# A nanobody against a cupin domain-containing protein

The starting design is a nanobody (VHH) that sits across several strands and neighbouring loops of its target, a cupin domain-containing protein, using all three CDRs and part of its framework.

Target sequence, possibly one domain of the protein: MRTKAHIIDFEKQTPIDRGTGVKTVPLAGKWIDSTSLTNGVTAFDPGAAIARHYHNCDESVTILEGEATCEVDGDVFTMKAFDTTFVPAGIPHRFWNDSNAPMKILWTYASVNVTRTFTETGETVAHLSSGDQAVVT

Starting nanobody: EVQLVESGGGLVQPGRSLTLSCAASGFTFSKTRMGWYRQAPGKQRELVAAIGQLVAHYADSVKGRFTISRDNAKNSIYLQMNSLRPEDTALYYCAAFINDGGPKTYWGQGTQVTVSS

The predicted pose of the binder on its target:
Amino acid sequence: MRTKAHIIDFEKQTPIDRGTGVKTVPLAGKWIDSTSLTNGVTAFDPGAAIARHYHNCDESVTILEGEATCEVDGDVFTMKAFDTTFVPAGIPHRFWNDSNAPMKILWTYASVNVTRTFTETGETVAHLSSGDQAVVT
Amino acid sequence: EVQLVESGGGLVQPGRSLTLSCAASGFTFSKTRMGWYRQAPGKQRELVAAIGQLVAHYADSVKGRFTISRDNAKNSIYLQMNSLRPEDTALYYCAAFINDGGPKTYWGQGTQVTVSS
Repeated sequence: MRTKAHIIDFEKQTPIDRGTGVKTVPLAGKWIDSTSLTNGVTAFDPGAAIARHYHNCDESVTILEGEATCEVDGDVFTMKAFDTTFVPAGIPHRFWNDSNAPMKILWTYASVNVTRTFTETGETVAHLSSGDQAVVT
Repeated sequence: EVQLVESGGGLVQPGRSLTLSCAASGFTFSKTRMGWYRQAPGKQRELVAAIGQLVAHYADSVKGRFTISRDNAKNSIYLQMNSLRPEDTALYYCAAFINDGGPKTYWGQGTQVTVSS
């Protein structure tokens, strides 16, 4: 069976509410028969953050809008539009919006079967499953 | 010139508290992300806590015990260290994360915290 090309209309996608001011729009992934990558856009309200975690695959994150702050393996950075991280599998990291304006990231995973392991609890969840919330309680 | 001056370190017993201070100068303090790192003998320097305008961030090992804060009027950050343990023994460094022509971290000279009976 031949995989077809897809054009995903971002404006027609329904965001997934991840809690505490974090919303995600998945774009490419296994639901369109991707074999090698998953990507999407996550928006952060002012003060919003995702809990510290790592993945089972390599990740690239590009800032699309606003100013981001991140911690990667103990180093803290501020990032502006189009600044980009590369984070290998297993490396802990966290992105947050320490500004007074909206912030958006484009994330790309080098896998179609992505997990998130929260460093505080050790819990591993499938990416965007019901357990994949911005804040772990 | 960026200057970061730490104070408040000392010898304390396990379970007790200390407050570290860092006075900053030479940059726009109120918009600068600041942090505390520590380095124990024979170990690499590790992040303890970071603070921006809205968000505080903590290492897993200190979350719930340590609190980072800032006072923009005094150009200072603080680290309140409660329930101290022997493994918290380290040289504690103040850090400023400045993005001017690229990201750069500036360091103070450090203040020693020793937790021992």

All structures and outcomes here are computed rather than measured, with effects on binding inferred from the modelled interfaces. Numbering is sequential along each chain and follows no antibody scheme.

In CDR2, Gln53, Leu54 and Val55 hydrogen-bond through their backbone to target Asp98, while His57 lies against target Arg94 and Trp96. Arg33 of CDR1 forms salt bridges with target Glu67 and Asp98. In CDR3, Phe97, Pro103 and Asn99 meet the target strand running from Val76 to Thr78. The framework adds Tyr37 and Leu47 near target Gly74 and Val76, and pairs Asp60 and Lys63 with target Arg52 and Glu120.

Each round makes one substitution in the reference, the best design so far, and is compared with it.

## CDR2 around target Asp98 and Trp96

Round 1 puts glycine in place of Gln53, and predicted affinity is lower. The glutamine bonds to target Asp98 through its backbone, which glycine could also do in principle. The variant has no reliable pose, so the idea that glycine makes the loop too flexible remains a guess.

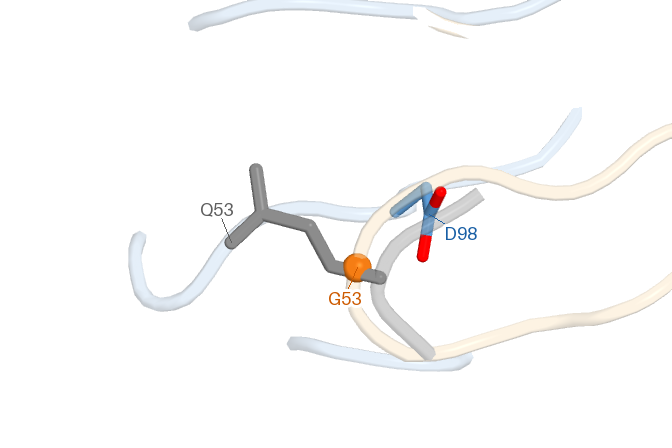
Glycine in place of Gln53 beside target Asp98, with the old side chain gray, the new residue orange and the target blue. These views use one predicted model apiece and draw its polar contacts as dashes; only those that persist from model to model count as bonds in the text.

With alanine in place of Val55, round 2 is predicted to bind more tightly and becomes the reference. Alanine keeps the backbone hydrogen bond to target Asp98 but gives up valine's packing against target Gly47, Trp96 and Asp98. In CDR3, Phe97 and Asn99 gain backbone bonds to target Thr78 and Lys80, respectively. Meanwhile Arg33 loses its salt bridge to target Asp98, and Tyr37 its bond to target Gly74. The benefit may come from the whole nanobody settling differently.

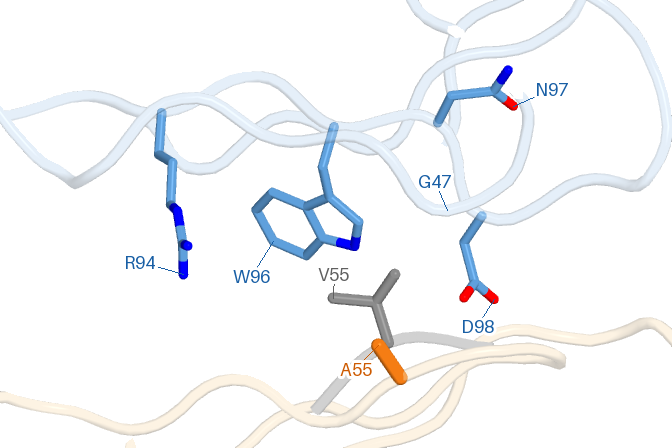
Alanine in place of Val55, with target Gly47, Trp96 and Asp98.

Valine in place of His57, in round 3, is predicted to be deleterious. It still rests against target Arg94 and Trp96, but cannot form the hydrogen bonds that histidine makes to them. Although Arg33 regains its salt bridge to target Asp98, nonpolar contact alone seems insufficient at position 57.

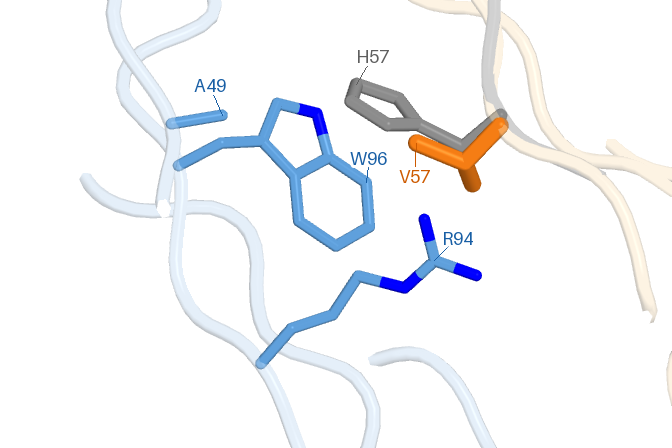
Valine in place of His57, with target Ala49, Arg94 and Trp96.

Round 4 tries phenylalanine in place of Leu54, and computed binding goes down sharply. Leucine lies against target Pro46, Asp98 and Ser99. Phenylalanine keeps the backbone bond to Asp98 but exchanges the Pro46 contact for one with target Asn100. The ring may be too bulky to sit where leucine does between these target loops.

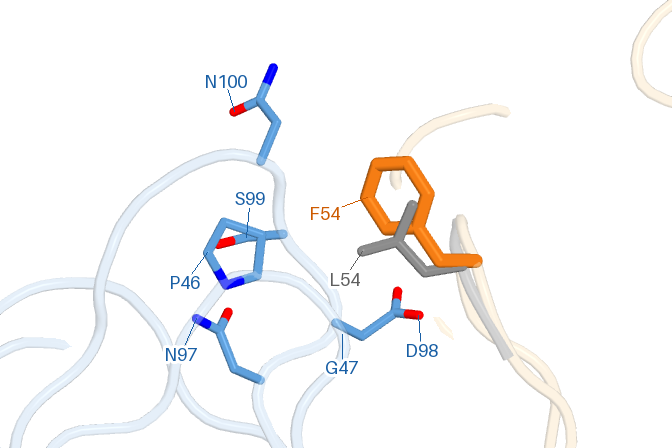
Phenylalanine in place of Leu54, with target Pro46, Asp98, Ser99 and Asn100.

## CDR3 and CDR1 on the target strands

In round 5, isoleucine in place of Thr105 gives a far lower predicted affinity. This CDR3 threonine only grazes target Val76. Isoleucine retains its branching but removes the hydroxyl and adds bulk, and the variant cannot be placed on the target with confidence. So faint an original contact does not explain the loss.

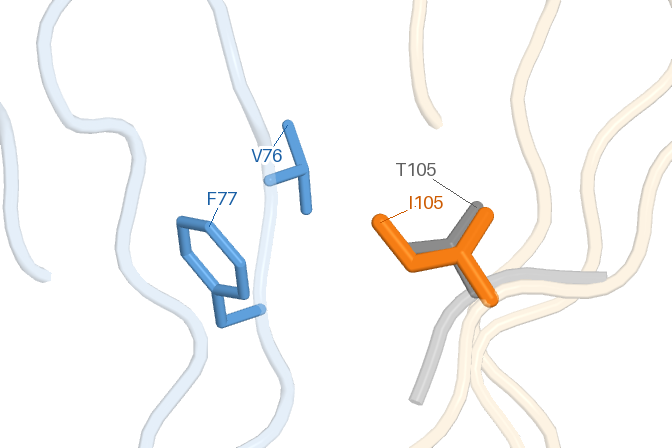
Isoleucine in place of Thr105, overlaid on the earlier design's pose near target Val76 and Phe77.

Round 6, with proline in place of Arg33, is predicted to bind more weakly. In the reference, arginine forms a salt bridge with target Glu67 and hydrogen-bonds to target Thr69 and the Asp98 backbone. Proline retains only the packing against target Thr78. Binder Ala55, Phe97 and Asn99 also lose backbone bonds to the target, suggesting that the rigid ring disturbs the fit beyond CDR1.

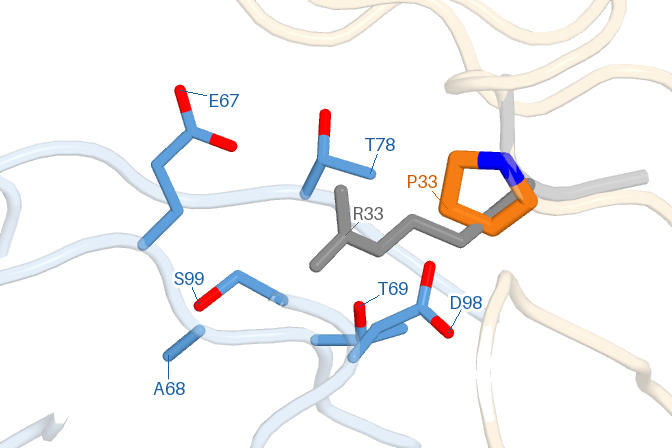
Proline in place of Arg33, with target Glu67, Thr69, Thr78 and Asp98.

## The tip and base of CDR2

Threonine in place of Leu54 is predicted to be strongly deleterious in round 7. No dependable pose emerges to compare with leucine's contacts at target Pro46, Asp98 and Ser99. Threonine is shorter and branches next to the backbone, which could disfavour the loop shape that meets Asp98.

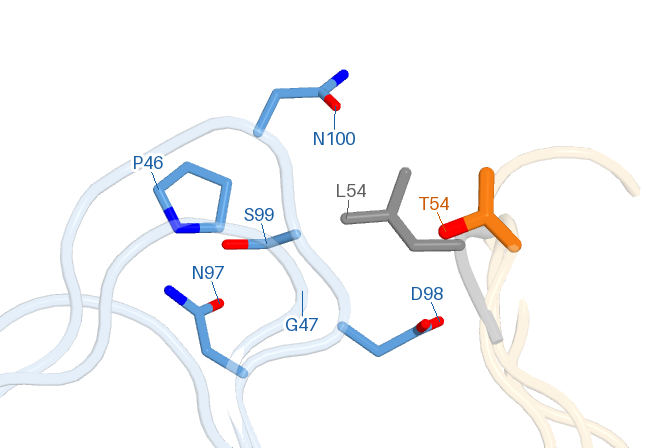
Threonine in place of Leu54, overlaid on the earlier design's pose near target Pro46, Asp98 and Ser99.

Round 8 puts glycine in place of Ala59, and predicted affinity is much lower. Alanine makes only marginal contact with target Arg52, and the variant's placement is uncertain. The contacts offer no explanation, though glycine might loosen the segment that carries binder Asp60.

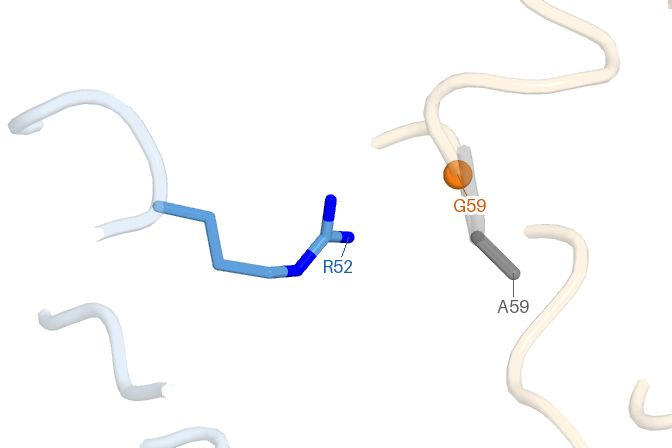
Glycine in place of Ala59, with target Arg52.

## Around target Thr69 and Thr78

With valine in place of Arg33 in round 9, computed binding goes up. Arginine's salt bridge to target Glu67 and its hydrogen bonds give way to compact packing against target Thr69, Thr78 and Asp98. Binder Tyr37, Gln53 and Asn99 gain hydrogen bonds to target Gly74, Asp98 and Thr78, respectively, while the backbone bonds from Ala55 to target Asp98 and from Asn99 to target Lys80 disappear. Valine plausibly suits the threonines' methyl groups without constraining the backbone as proline does. The reference now carries Val33 and Ala55.

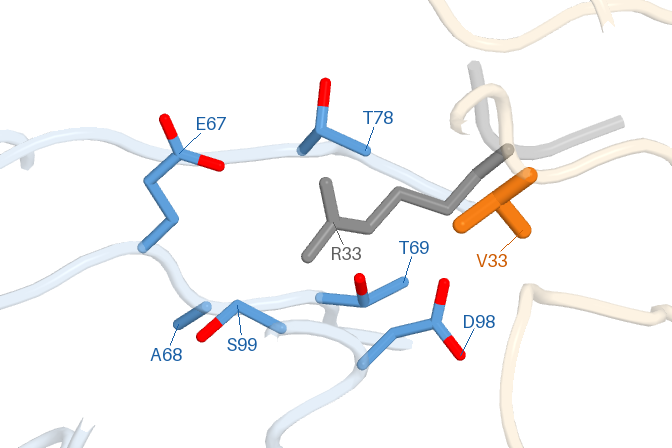
Valine in place of Arg33, with target Glu67, Thr69, Thr78 and Asp98.

Proline in place of Phe97, in round 10, is predicted to be neutral. Both residues lie against target Val76, so that contact seems not to require an aromatic ring. Proline adds a backbone bond to target Thr78, perhaps offset as Val33 and Asn99 lose contacts with that threonine and Tyr37 loses its bond to target Gly74. The reference keeps Phe97.

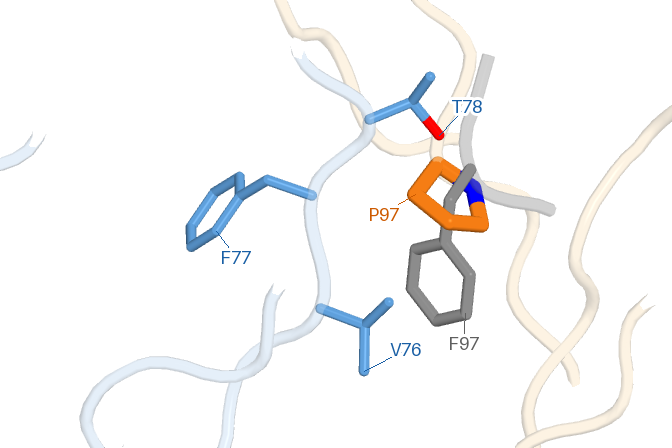
Proline in place of Phe97, with target Val76, Phe77 and Thr78.

## CDR2 between the target's Gly47 and Asp98 loops

Round 11 puts valine in place of Ala55, and predicted affinity is far higher, making this the new reference. Alanine by now only brushes target Asp98, whereas valine restores the backbone bond to it and packs against target Gly47 and Trp96. Gln53 gains a hydrogen bond to target Asn100, and His57 trades its bond to Trp96 for one to target Glu71. Val33 loses its packing against Asp98, and Tyr58 a backbone bond to target Arg52.

This reverses round 2: alanine is favoured at position 55 alongside Arg33, but valine is favoured alongside Val33. The positions appear coupled, possibly because both lie near target Asp98 and affect how CDR2 settles there.

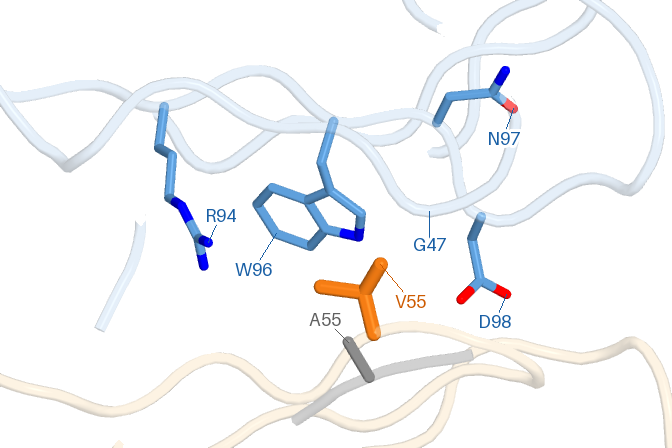
Valine in place of Ala55, with target Gly47, Trp96 and Asp98.

Glutamine in place of His57 leaves computed binding about the same in round 12, and histidine stays. Glutamine loses the contacts with target Glu71 but still packs against target Arg94 and Trp96 and hydrogen-bonds to Arg94. Taken with the valine of round 3, this suggests that a polar partner for Arg94 matters more than the bond to Glu71.

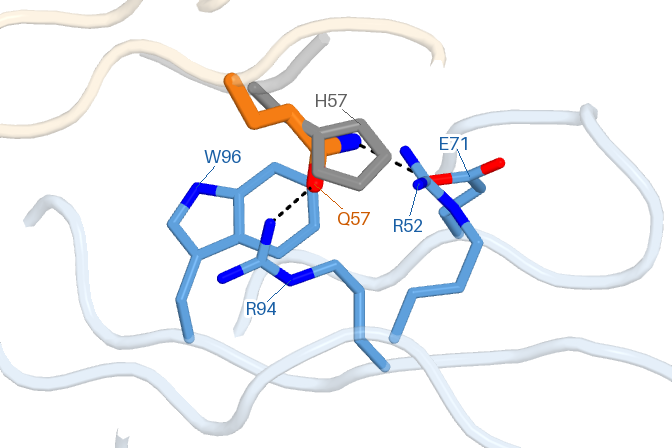
Glutamine in place of His57, with target Glu71, Arg94 and Trp96.

In round 13, the variant with leucine in place of Val55 is predicted to bind more weakly. It touches the same target residues, Gly47 and Trp96, and keeps the backbone bond to target Asp98. The contacts do not account for the difference, though the longer side chain may fit less comfortably.

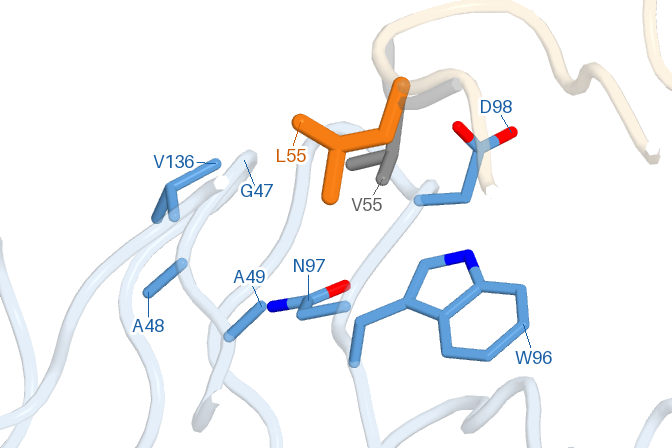
Leucine in place of Val55, with target Gly47, Trp96 and Asp98.

Round 14 tries asparagine in place of Leu54, which is predicted to be neutral and is not carried forward. Packing against target Pro46 and Gly47 is replaced by hydrogen bonds to target Asn100 and the backbone of target Asp98 and Ser99, while Gln53 loses its bond to the Asp98 backbone. Asparagine resembles leucine in size and branching more than phenylalanine or threonine does. Shape may therefore matter more than polarity here, although those two were tested in an earlier reference.

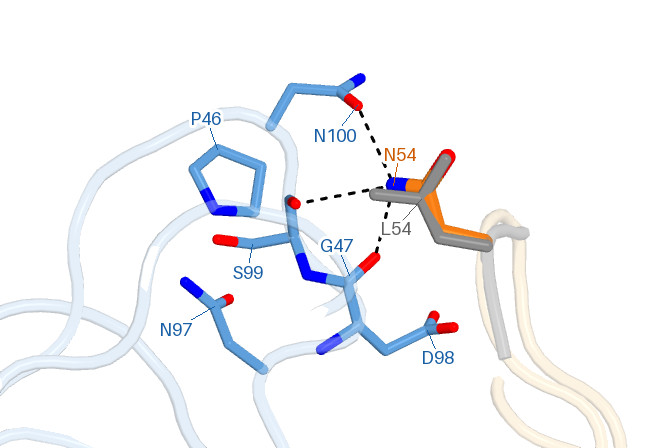
Asparagine in place of Leu54, with target Pro46, Gly47, Asp98, Ser99 and Asn100.

With glutamate in place of Gly52 in round 15, computed binding goes down steeply. Glycine is only just in contact with target Asp98, and the variant yields no trustworthy pose. A likely reason is that glutamate brings both bulk and negative charge next to an aspartate already held by the CDR2 backbone.

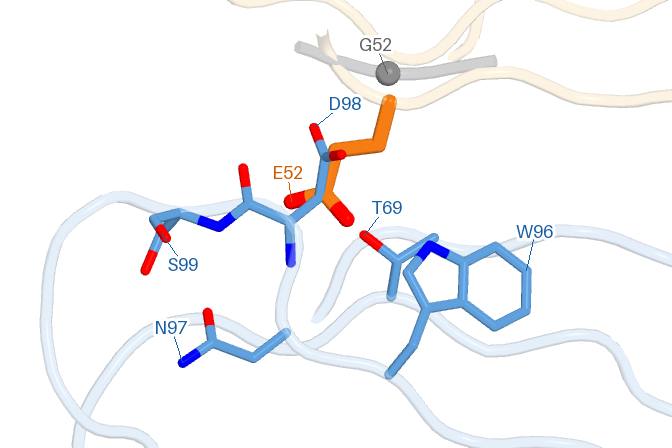
Glutamate in place of Gly52, overlaid on the earlier design's pose near target Thr69, Trp96 and Asp98.

## CDR3 beside target Thr78 and Lys80

Leucine in place of Ile98, in round 16, leaves predicted affinity essentially unchanged. Either isomer merely skims target Thr78, consistent with a side chain that contributes little to the interface. The reference retains isoleucine.

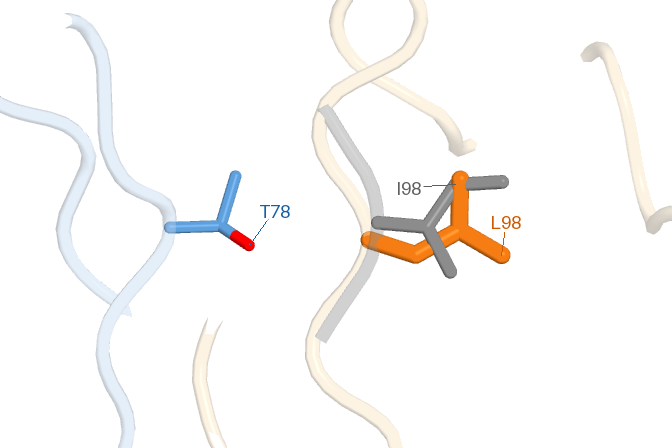
Leucine in place of Ile98, with target Thr78.

Round 17 puts tyrosine in place of Asn99 and is predicted to bind about as tightly as the reference. Asparagine hydrogen-bonds to target Lys80 and the Thr78 backbone. Tyrosine instead spreads over target Thr78, Met79, Lys80 and Asp83 and bonds to Asp83, while Val33 loses its contact with Thr78. The broader packing appears only to compensate for what is lost, and Asn99 stays.

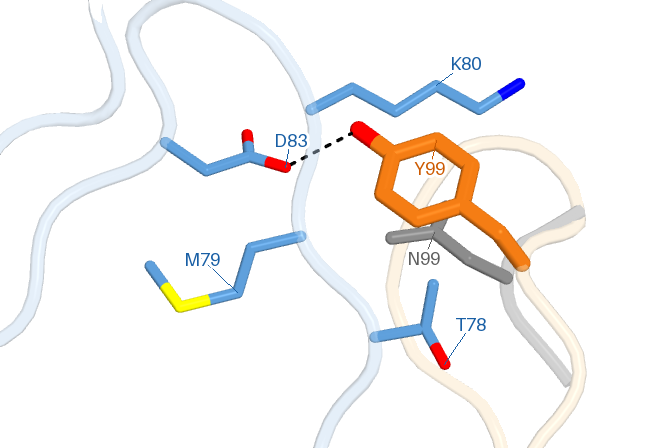
Tyrosine in place of Asn99, with target Thr78, Met79, Lys80 and Asp83.

## The interface as a whole

The best design in the series is the reference from round 11: EVQLVESGGGLVQPGRSLTLSCAASGFTFSKTVMGWYRQAPGKQRELVAAIGQLVAHYADSVKGRFTISRDNAKNSIYLQMNSLRPEDTALYYCAAFINDGGPKTYWGQGTQVTVSS

Its modelled interface is confident, and its predicted affinity is far higher than the starting design's. Because position 55 returns to valine, the only net substitution is valine in place of Arg33.

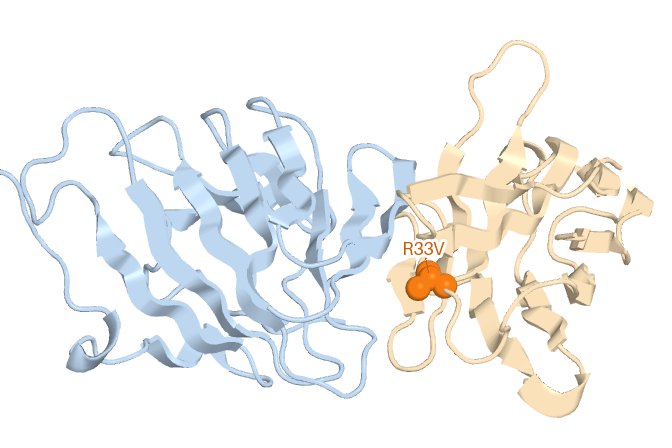
The final complex, with the target pale blue, the nanobody pale orange and Val33, the side chain that differs from the start, as orange spheres.

The predictions favour a binder that holds target Asp98 with the backbone of CDR2 positions 53 to 55 and sets a compact nonpolar side chain at position 33 against target Thr69 and Thr78. Valine at both 33 and 55 is the best pairing tested, with Val55 covering target Gly47 and Trp96, and these positions are best judged together. Position 54 accepts leucine or asparagine. Position 57 suits histidine or glutamine, which can pack against target Trp96 while bonding to target Arg94.

CDR3 tolerates the substitutions tried at positions 97 to 99, with no predicted gain. Framework Tyr37, Leu47, Asp60 and Lys63 supply packing, hydrogen bonds and complementary charges in the final model, but their preferences are untested.

The predictions disfavour proline at binder position 33, glutamate at 52, glycine at 53 or 59, phenylalanine or threonine at 54, leucine at 55, valine at 57 and isoleucine at 105. They favour keeping Gly52, Ala59 and Thr105, which scarcely meet the target, yet where each substitution tried brings a large drop in computed binding.